# Fitting a nanobody to an integron gene cassette protein

A tryptophan in a loop, just beyond a strand that carries a second tryptophan, is the landmark of this site on an integron gene cassette protein from Actinomycetes. The binder is a 116-residue nanobody with three binding loops, CDR1 to CDR3. All structures and binding changes described here are computed, and none is measured.

Target sequence: MTHEVLRGVAWPYPDGQFPQHLGIVVHRTVLEGEEPARLVTHWDDGDWTMADGVNDPNGNAALVCVEHMVAMDDTLAPLATMPPGTQAWRWKSSDPWTIEPHEIEAQA

Starting nanobody: QLQLVESGGGLVQAGGSMRLSCAASGSIINYAVGWHRQAPGKQRELVAAIRSDVTYYDDSVKGRFTISRDNTKNTVYLQMNSLKVEDTAVYYCARSSEQSFRFDYWGQGTQVTVSS

A model of the two together, with the target as the first chain:
């Protein structure tokens, strides 16, 4: 049985749950279980990304269904209530998530 | 460009205390700032870090070292108590790239030497 990866699903999600097949871009270290997820970003454009926070995610990521990632780490499930423009982060996988605005400060 | 300047290092006897300071020329708000150390012949290791007042400590220093920041002075401190000879190293302050834990901006380091 095949399924499609969904993009552009409007937030907020029904029942505060990630939609089935919602797409998330995940760095391969997290996807392959080498590192825990430490940064989860819900971007202003509605896209989601996930990284380990310590390795460079550029050029080594895959688009997967978010339910696959929740099956690996159930601490991700409550993040479905994060509005666009926020980031969840933690120092260690045993720490609770800290959720805050995702912003870039320019250097003078 | 961002500059980080460490100060406060020196010689201290085992069991003593020392406070390191890291003054930044630009904003440290919303960034991770970490203290790293490197002993001769060893790899550089993250010792303590802080982001949004949430702290991290390596197990080897937990309970002995305290990281703090003063955002109005763009300065991060490392209070080191109960120092051991094994804490001897060059201590580096580093700031992350935007909203990550990858430390891309580094100071020149300050030597901490703990004598028995």

Residues are numbered sequentially along each chain, not by an antibody scheme. Each variant is made from, and compared with, the best design so far, called the template.

## 1. Ser27Lys and Gln99Tyr

Ser27Lys with Gln99Tyr leaves predicted affinity roughly flat. In CDR1, Lys27 adds a salt bridge to target Glu105. In CDR3, Tyr99 gives up glutamine's hydrogen bonds to target His102 and the Pro101 backbone, keeps the one to the Glu103 backbone, and rests against Gln87 and His102. Gains and losses may cancel, and the template is unchanged.

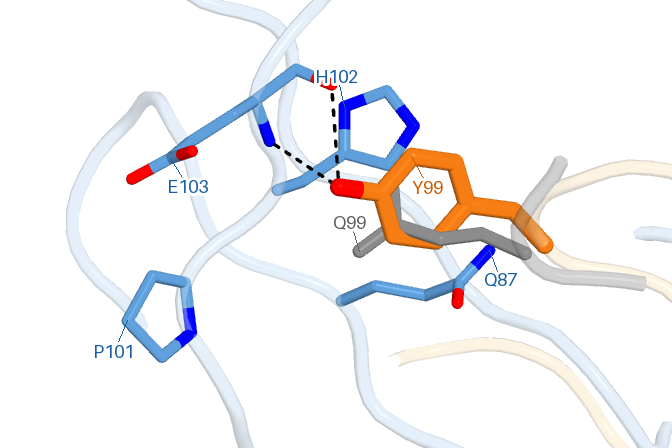
Gln99Tyr, with the old side chain in gray, the new one in orange, and target Gln87, Pro101, His102 and Glu103 in blue. In every panel, a dashed line is a polar contact in that particular model; the text counts only contacts that most of the models share.

## 2. Asn30Asp and Arg95Tyr

Asn30Asp with Arg95Tyr is predicted to be unfavorable for binding. Asn30 in CDR1 grazes target Glu103, whereas aspartate makes no lasting contact, perhaps because like charges repel. Neither residue at CDR3 position 95 steadily touches the target, yet binder Arg102 loses its backbone hydrogen bond to target Gly53. Either mutation could be responsible, and neither is kept.

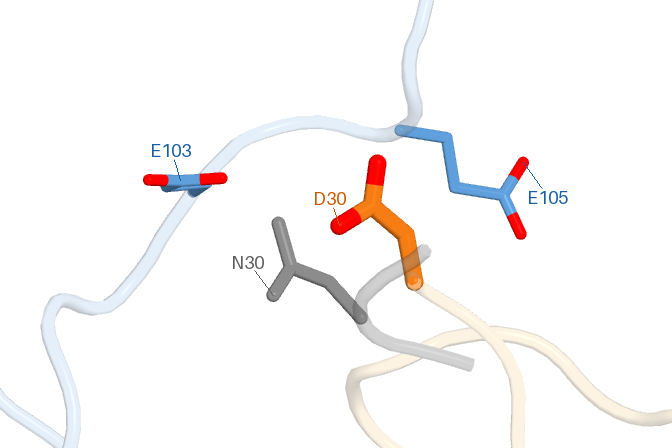
Asn30Asp near target Glu103 and Glu105.

## 3. Arg51Leu and Gln99Trp

Predicted affinity after Arg51Leu and Gln99Trp is greatly reduced. In the template, Arg51 of CDR2 forms a salt bridge with target Glu100, hydrogen-bonds to Gln87 and lies against Trp89. Leucine cannot supply those polar interactions, while tryptophan adds bulk where binder Gln99 meets target His102. The variant cannot be placed reliably on the target, so its contacts are unknown.

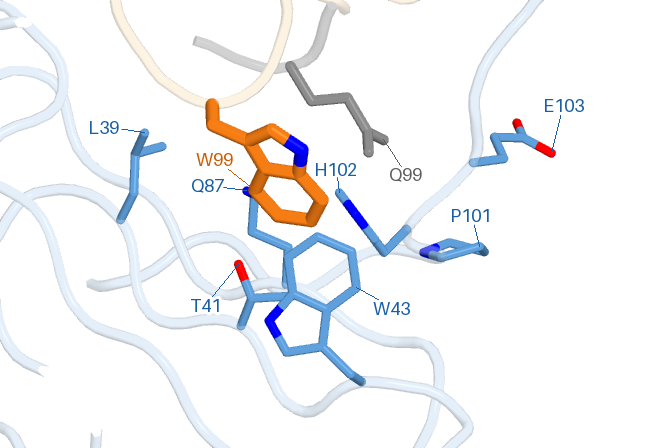
Gln99Trp, laid onto the template's pose, near target Gln87, Pro101 and His102.

## 4. Tyr31Val and Arg51Thr

Predicted binding with Tyr31Val and Arg51Thr worsens sharply, and no dependable complex emerges. Tyr31 in CDR1 only brushes target Glu105, so the loss of binder Arg51 is the likelier cause: threonine is short and has no charge to offer target Glu100. The paired change cannot establish this.

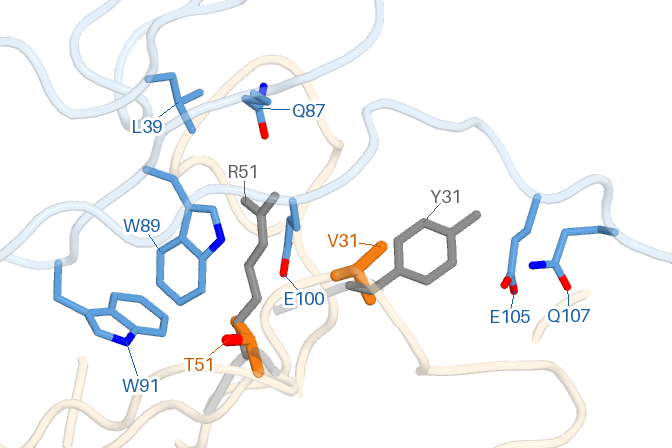
Arg51Thr and Tyr31Val, laid onto the template's pose, with target Gln87, Trp89, Glu100 and Glu105.

## 5. Ala49Ile and Ser100His

Ala49Ile with Ser100His sends predicted affinity far down. In the template, Ala49 of CDR2 sits against target Trp91, and Ser100 of CDR3 lightly touches target Leu39 and Gly53. Both replacements are larger and may crowd the interface, but the modelled arrangement is too uncertain to show where.

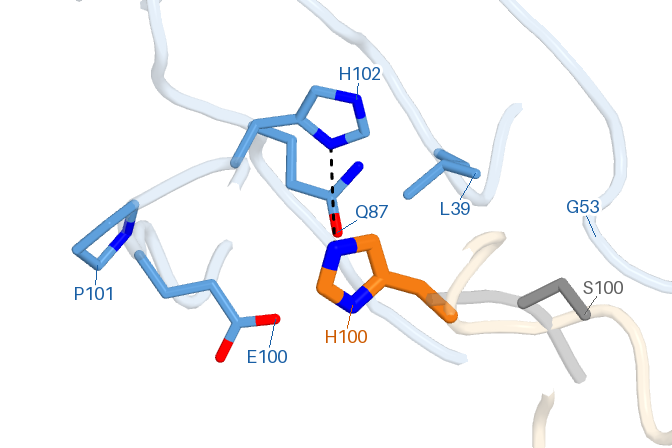
Ser100His near target Leu39, Gly53 and Gln87.

## 6. Arg51Tyr

Arg51Tyr is predicted to be strongly unfavorable, and the nanobody has no well-defined position on the target. This single mutation shows that replacing Arg51 can be enough for a large loss. Tyrosine could in principle lie against target Trp89, but it cannot form a salt bridge with Glu100, which suggests that arginine's charge and flexible reach matter.

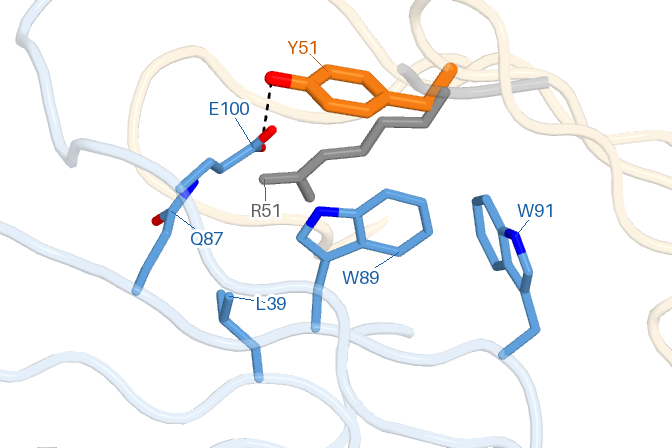
Arg51Tyr with target Gln87, Trp89 and Glu100.

## 7. Phe101Leu

Predicted affinity after Phe101Leu is greatly improved. Phe101 in CDR3 contacts target Arg38, Leu39, Gly53, Trp89, Arg90 and Trp91. Leucine packs only against Arg38, Trp89 and Trp91, while preserving the backbone hydrogen bond to Gly53.

Binder Phe103 now reaches target Trp91, so the smaller hydrophobic side chain may let the loop settle better. This apparently outweighs a new approach of like charges between binder Glu98 and target Glu105. The variant becomes the template.

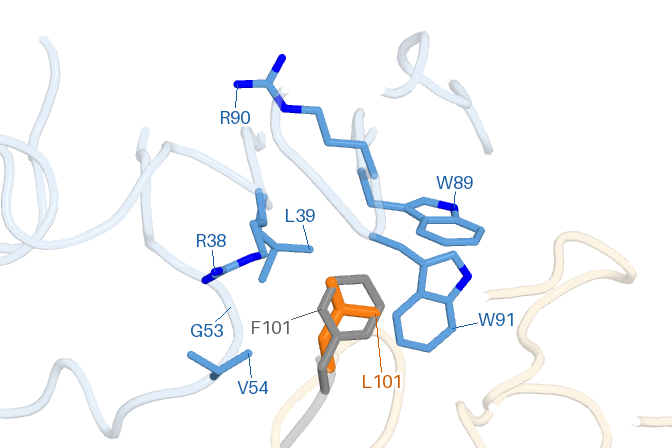
Phe101Leu among target Arg38, Gly53, Trp89 and Trp91.

## 8. Phe103Leu

Predicted binding with Phe103Leu worsens greatly. Leucine at this CDR3 position loses phenylalanine's contact with target Trp91, and binder Arg51 also loses its hydrogen bond to target Gln87. The substitution that helps at position 101 seems here to remove a ring needed to reach the tryptophan. Phe103 stays.

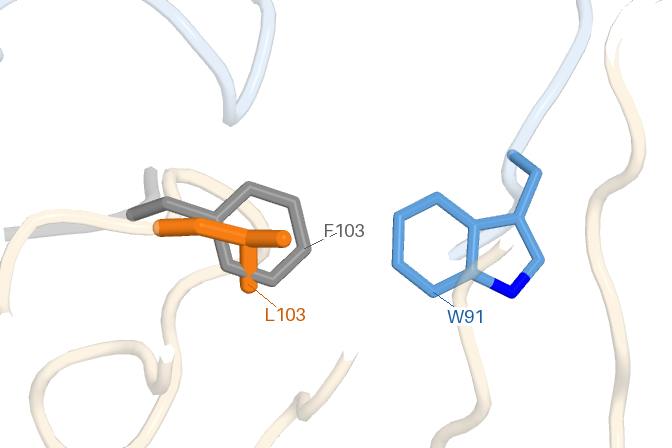
Phe103Leu beside target Trp91.

## 9. Val54Thr and Arg102Ser

Val54Thr with Arg102Ser brings predicted affinity steeply down, leaving the geometry unresolved. In the template, CDR2 Val54 touches target Trp89 and makes a backbone hydrogen bond to Trp91, while CDR3 Arg102 lies along target Val54, Asn55 and Asp56. Threonine introduces a hydroxyl at a nonpolar contact, and serine removes most of a long side chain. Either could account for the loss.

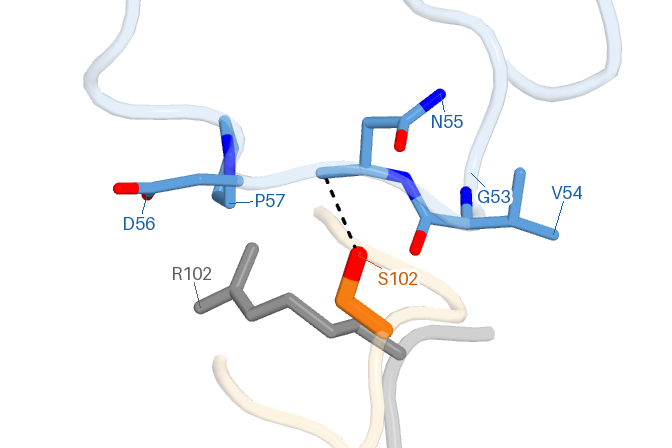
Arg102Ser beside the target loop from Gly53 to Pro57.

## 10. Tyr56Val and Gln99His

Tyr56Val with Gln99His has essentially no effect on predicted binding. In CDR2, Val56 keeps tyrosine's contact with target Trp91 but not with Lys92. Binder His99 retains the hydrogen bonds to target Gln87 and Glu103 and the packing against His102, and adds packing against Glu103. Both positions appear to allow some variation, though opposing effects could be hidden. The template stands.

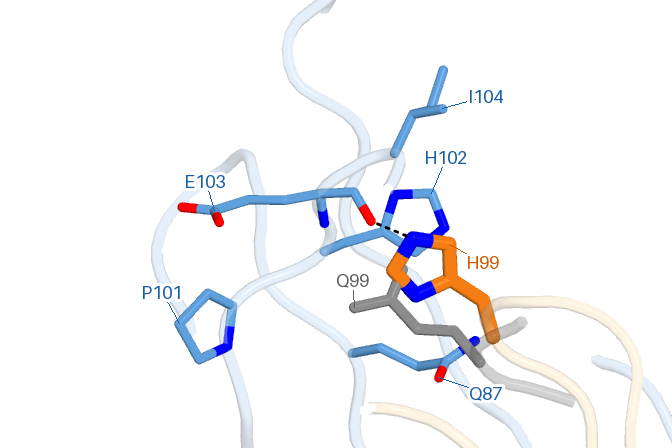
Gln99His with target Gln87, His102 and Glu103.

## 11. Gln99Gly and Arg102Tyr

Predicted affinity after Gln99Gly and Arg102Tyr is improved. Binder Tyr102 preserves the backbone hydrogen bond to target Gly53 and extends the packing along Val54, Asn55 and Asp56 to Pro57. Aromatic rings often sit well against proline, which may help here.

Binder Gly99 sheds the contacts with target His102 and Glu103 but keeps its backbone bond to Gln87. Binder Glu98 also no longer lies close to target Glu105. The credit cannot be divided, and both mutations enter the template.

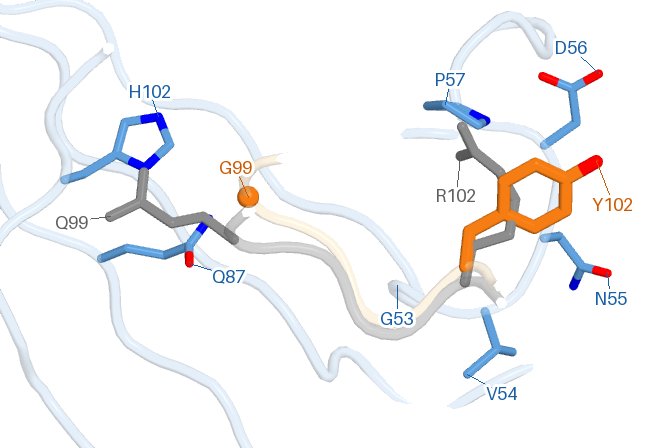
Arg102Tyr and Gln99Gly with target Gly53 to Pro57, Gln87 and His102.

## 12. Arg51Lys and Tyr102Gln

Predicted binding with Arg51Lys and Tyr102Gln worsens. Binder Lys51 keeps the salt bridge to target Glu100 and the contact with Trp89, but lacks the hydrogen bond to Gln87. Binder Gln102 gains a hydrogen bond to the backbone of target Asp56 while losing Asn55 and Pro57. Arginine's branched head, tyrosine's broad face or both may fit better, and the template retains them.

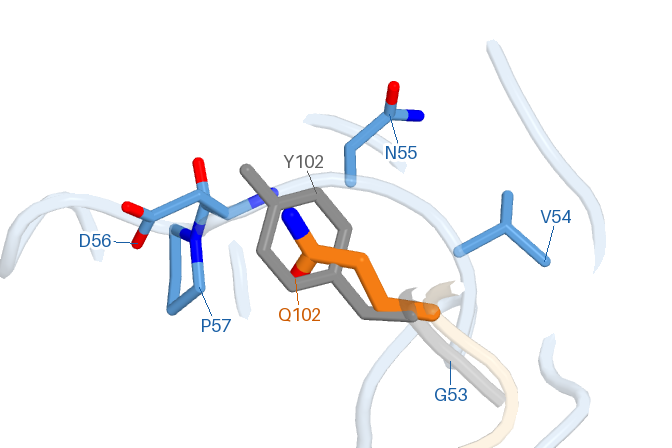
Tyr102Gln along target Gly53 to Pro57.

## 13. Leu101Trp and Phe103Val

Leu101Trp with Phe103Val drives predicted affinity far down, with no trustworthy placement of the binder. Both original residues contact target Trp91. Tryptophan probably overfills a space that suits leucine better than phenylalanine, while valine at binder position 103 is even shorter than the leucine already tried there.

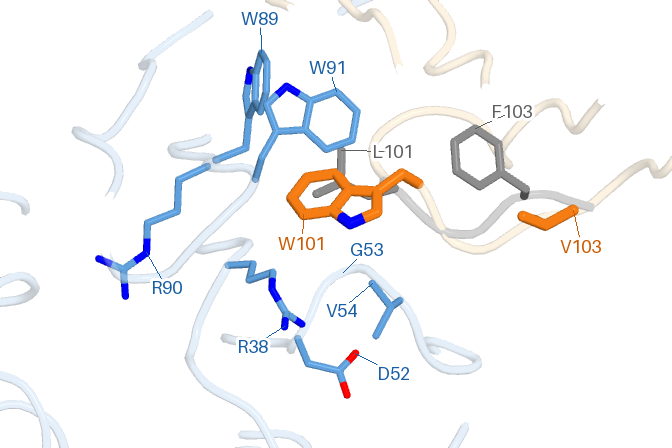
Leu101Trp and Phe103Val near target Arg38, Trp89 and Trp91.

## 14. Tyr56Trp and Leu101Asp

Tyr56Trp with Leu101Asp is predicted to be highly unfavorable, and the new contacts cannot be assigned. Aspartate would put a charge where binder Leu101 meets target Trp89 and Trp91, plausibly a costly burial despite nearby Arg38. The larger ring at binder position 56 might also disturb packing against target Trp91 and Lys92.

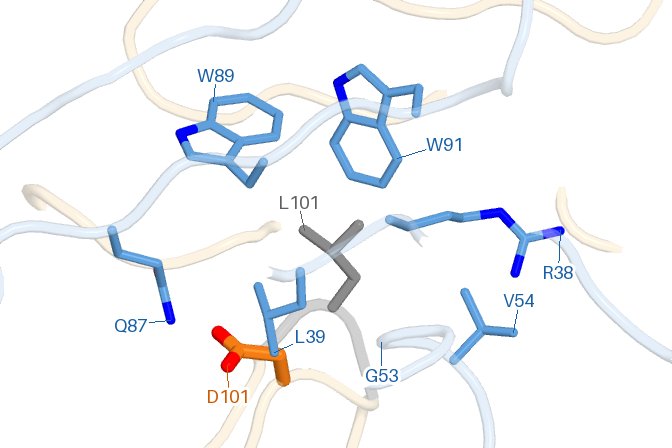
Leu101Asp, laid onto the template's pose, among target Arg38, Trp89 and Trp91.

## 15. Ala49Leu

Predicted affinity after Ala49Leu is greatly reduced. Leucine reaches target Trp89 as well as Trp91. Elsewhere, binder Leu46 and Leu101 gain contacts with target Trp91 and Leu39 respectively, and binder Asp59 forms a salt bridge with target Lys92.

However, target Trp91 loses its packing with binder Ala32 and its hydrogen bond with the backbone of binder Val54. The extra bulk seems to shift the fit around this tryptophan, at a cost the new contacts do not repay. Ala49 stays.

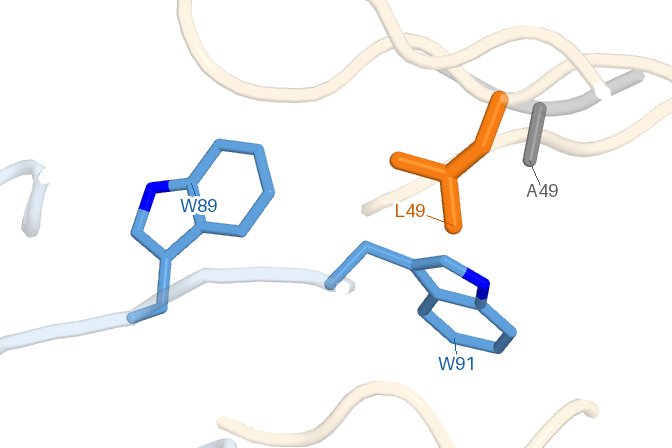
Ala49Leu against target Trp89 and Trp91.

## 16. Asp53Gly and Ser100Thr

Predicted binding with Asp53Gly and Ser100Thr improves. With its extra methyl group, binder Thr100 packs against target Leu39, which serine only skims. CDR2 position 53 has no persistent target contact before or after, so any contribution from glycine is probably indirect, perhaps through loop shape. Neither mutation is tested alone, and both join the template.

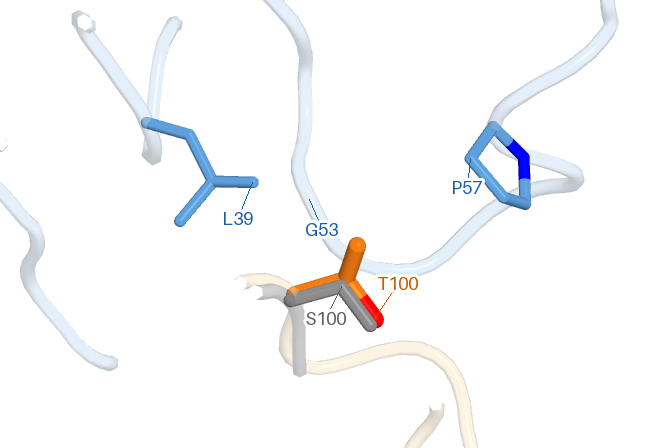
Ser100Thr with target Leu39, Gly53 and Pro57.

## 17. Thr55Trp

Thr55Trp moves predicted affinity down. At this CDR2 position, threonine and tryptophan alike make only glancing contact with target Trp91. The contacts do not explain the loss, and Thr55 is retained.

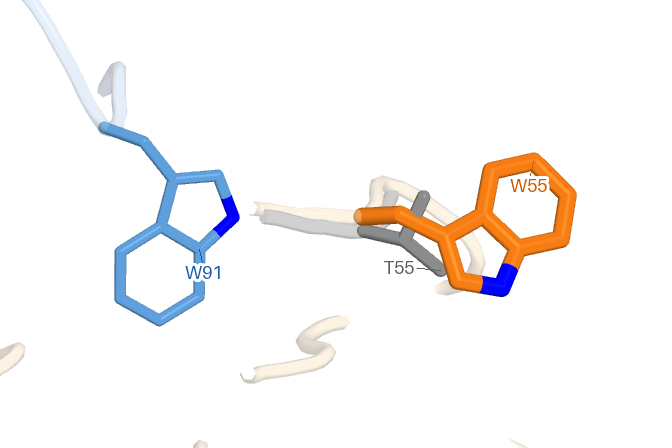
Thr55Trp near target Trp91.

## 18. Gly99Tyr and Leu101Lys

Gly99Tyr with Leu101Lys is predicted to be very unfavorable, and yields no reliable model of the complex. Tyrosine at binder position 99 appears tolerated in variant 1, although in a different background. Suspicion therefore falls on Lys101, which would bring a charge between the target's tryptophans and its like-charged Arg38.

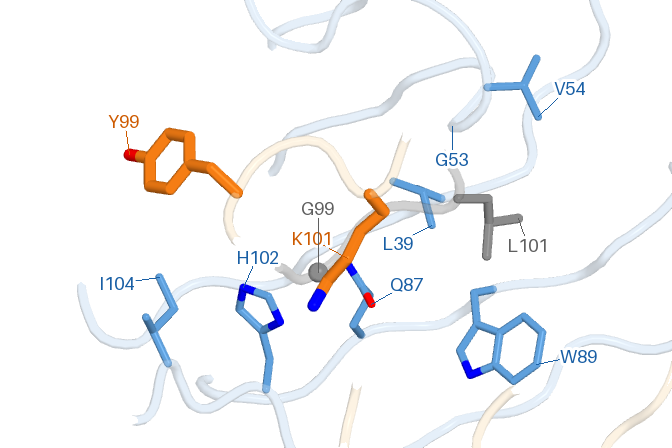
Leu101Lys and Gly99Tyr, laid onto the template's pose, with target Gly53, Gln87, Trp89 and His102.

## 19. Ser27Asn and Gly99Ala

Predicted affinity after Ser27Asn and Gly99Ala is about unchanged. Neither serine nor asparagine at CDR1 position 27 holds a target contact. Binder Ala99 makes the same backbone hydrogen bond to target Gln87 as glycine, consistent with a position that depends little on its side chain. The template stands.

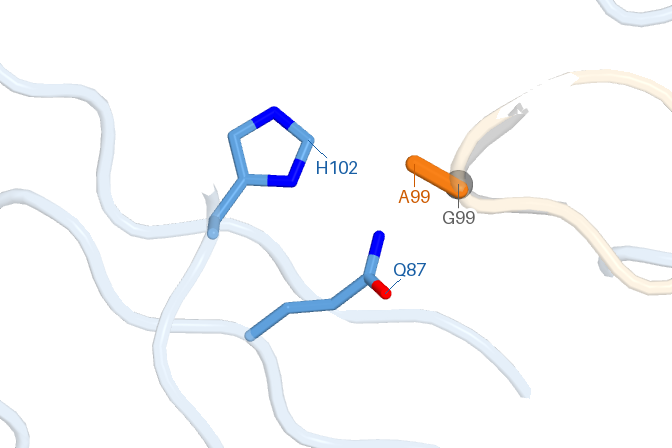
Gly99Ala with target Gln87 and His102.

## The resulting design

The best design is variant 16, which carries Asp53Gly, Gln99Gly, Ser100Thr, Phe101Leu and Arg102Tyr. Its predicted binding is far better than that of the starting nanobody, and its interface is modelled with confidence.

Final sequence: QLQLVESGGGLVQAGGSMRLSCAASGSIINYAVGWHRQAPGKQRELVAAIRSGVTYYDDSVKGRFTISRDNTKNTVYLQMNSLKVEDTAVYYCARSSEGTLYFDYWGQGTQVTVSS

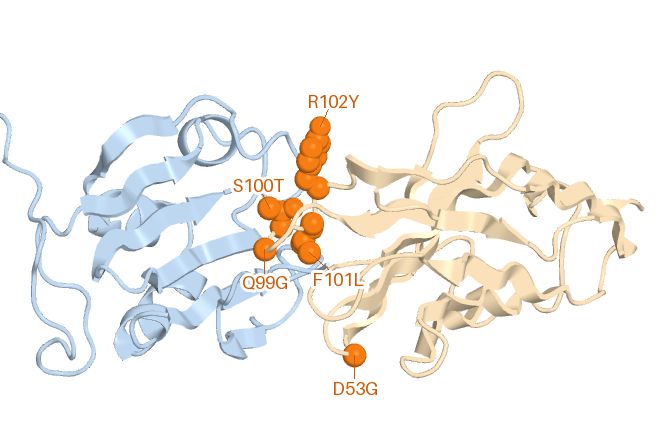
The final complex, with the target in pale blue, the binder in pale orange and the side chains that differ from the start as orange spheres.

## What this target wants from a binder

The predictions favor closely sized hydrophobic side chains around target Trp89 and Trp91: a small alanine at binder position 49, leucine at 101 and a phenylalanine ring at 103. Single mutations support each choice. They also favor arginine at binder position 51, where it engages target Glu100, Gln87 and Trp89 together.

With less certainty, because the evidence comes from paired mutations, they favor binder Tyr102 along the target loop from Val54 to Pro57, binder Thr100 against target Leu39, and binder Val54 against target Trp89. Binder positions 27 and 99 appear more permissive.

The changes to avoid in the binder are added bulk at 49 or 55, large rings or charges at 101, a shorter side chain at 103 and the loss of Arg51. In these predictions, preserving the fit around the target's tryptophans appears to matter more than accumulating contacts.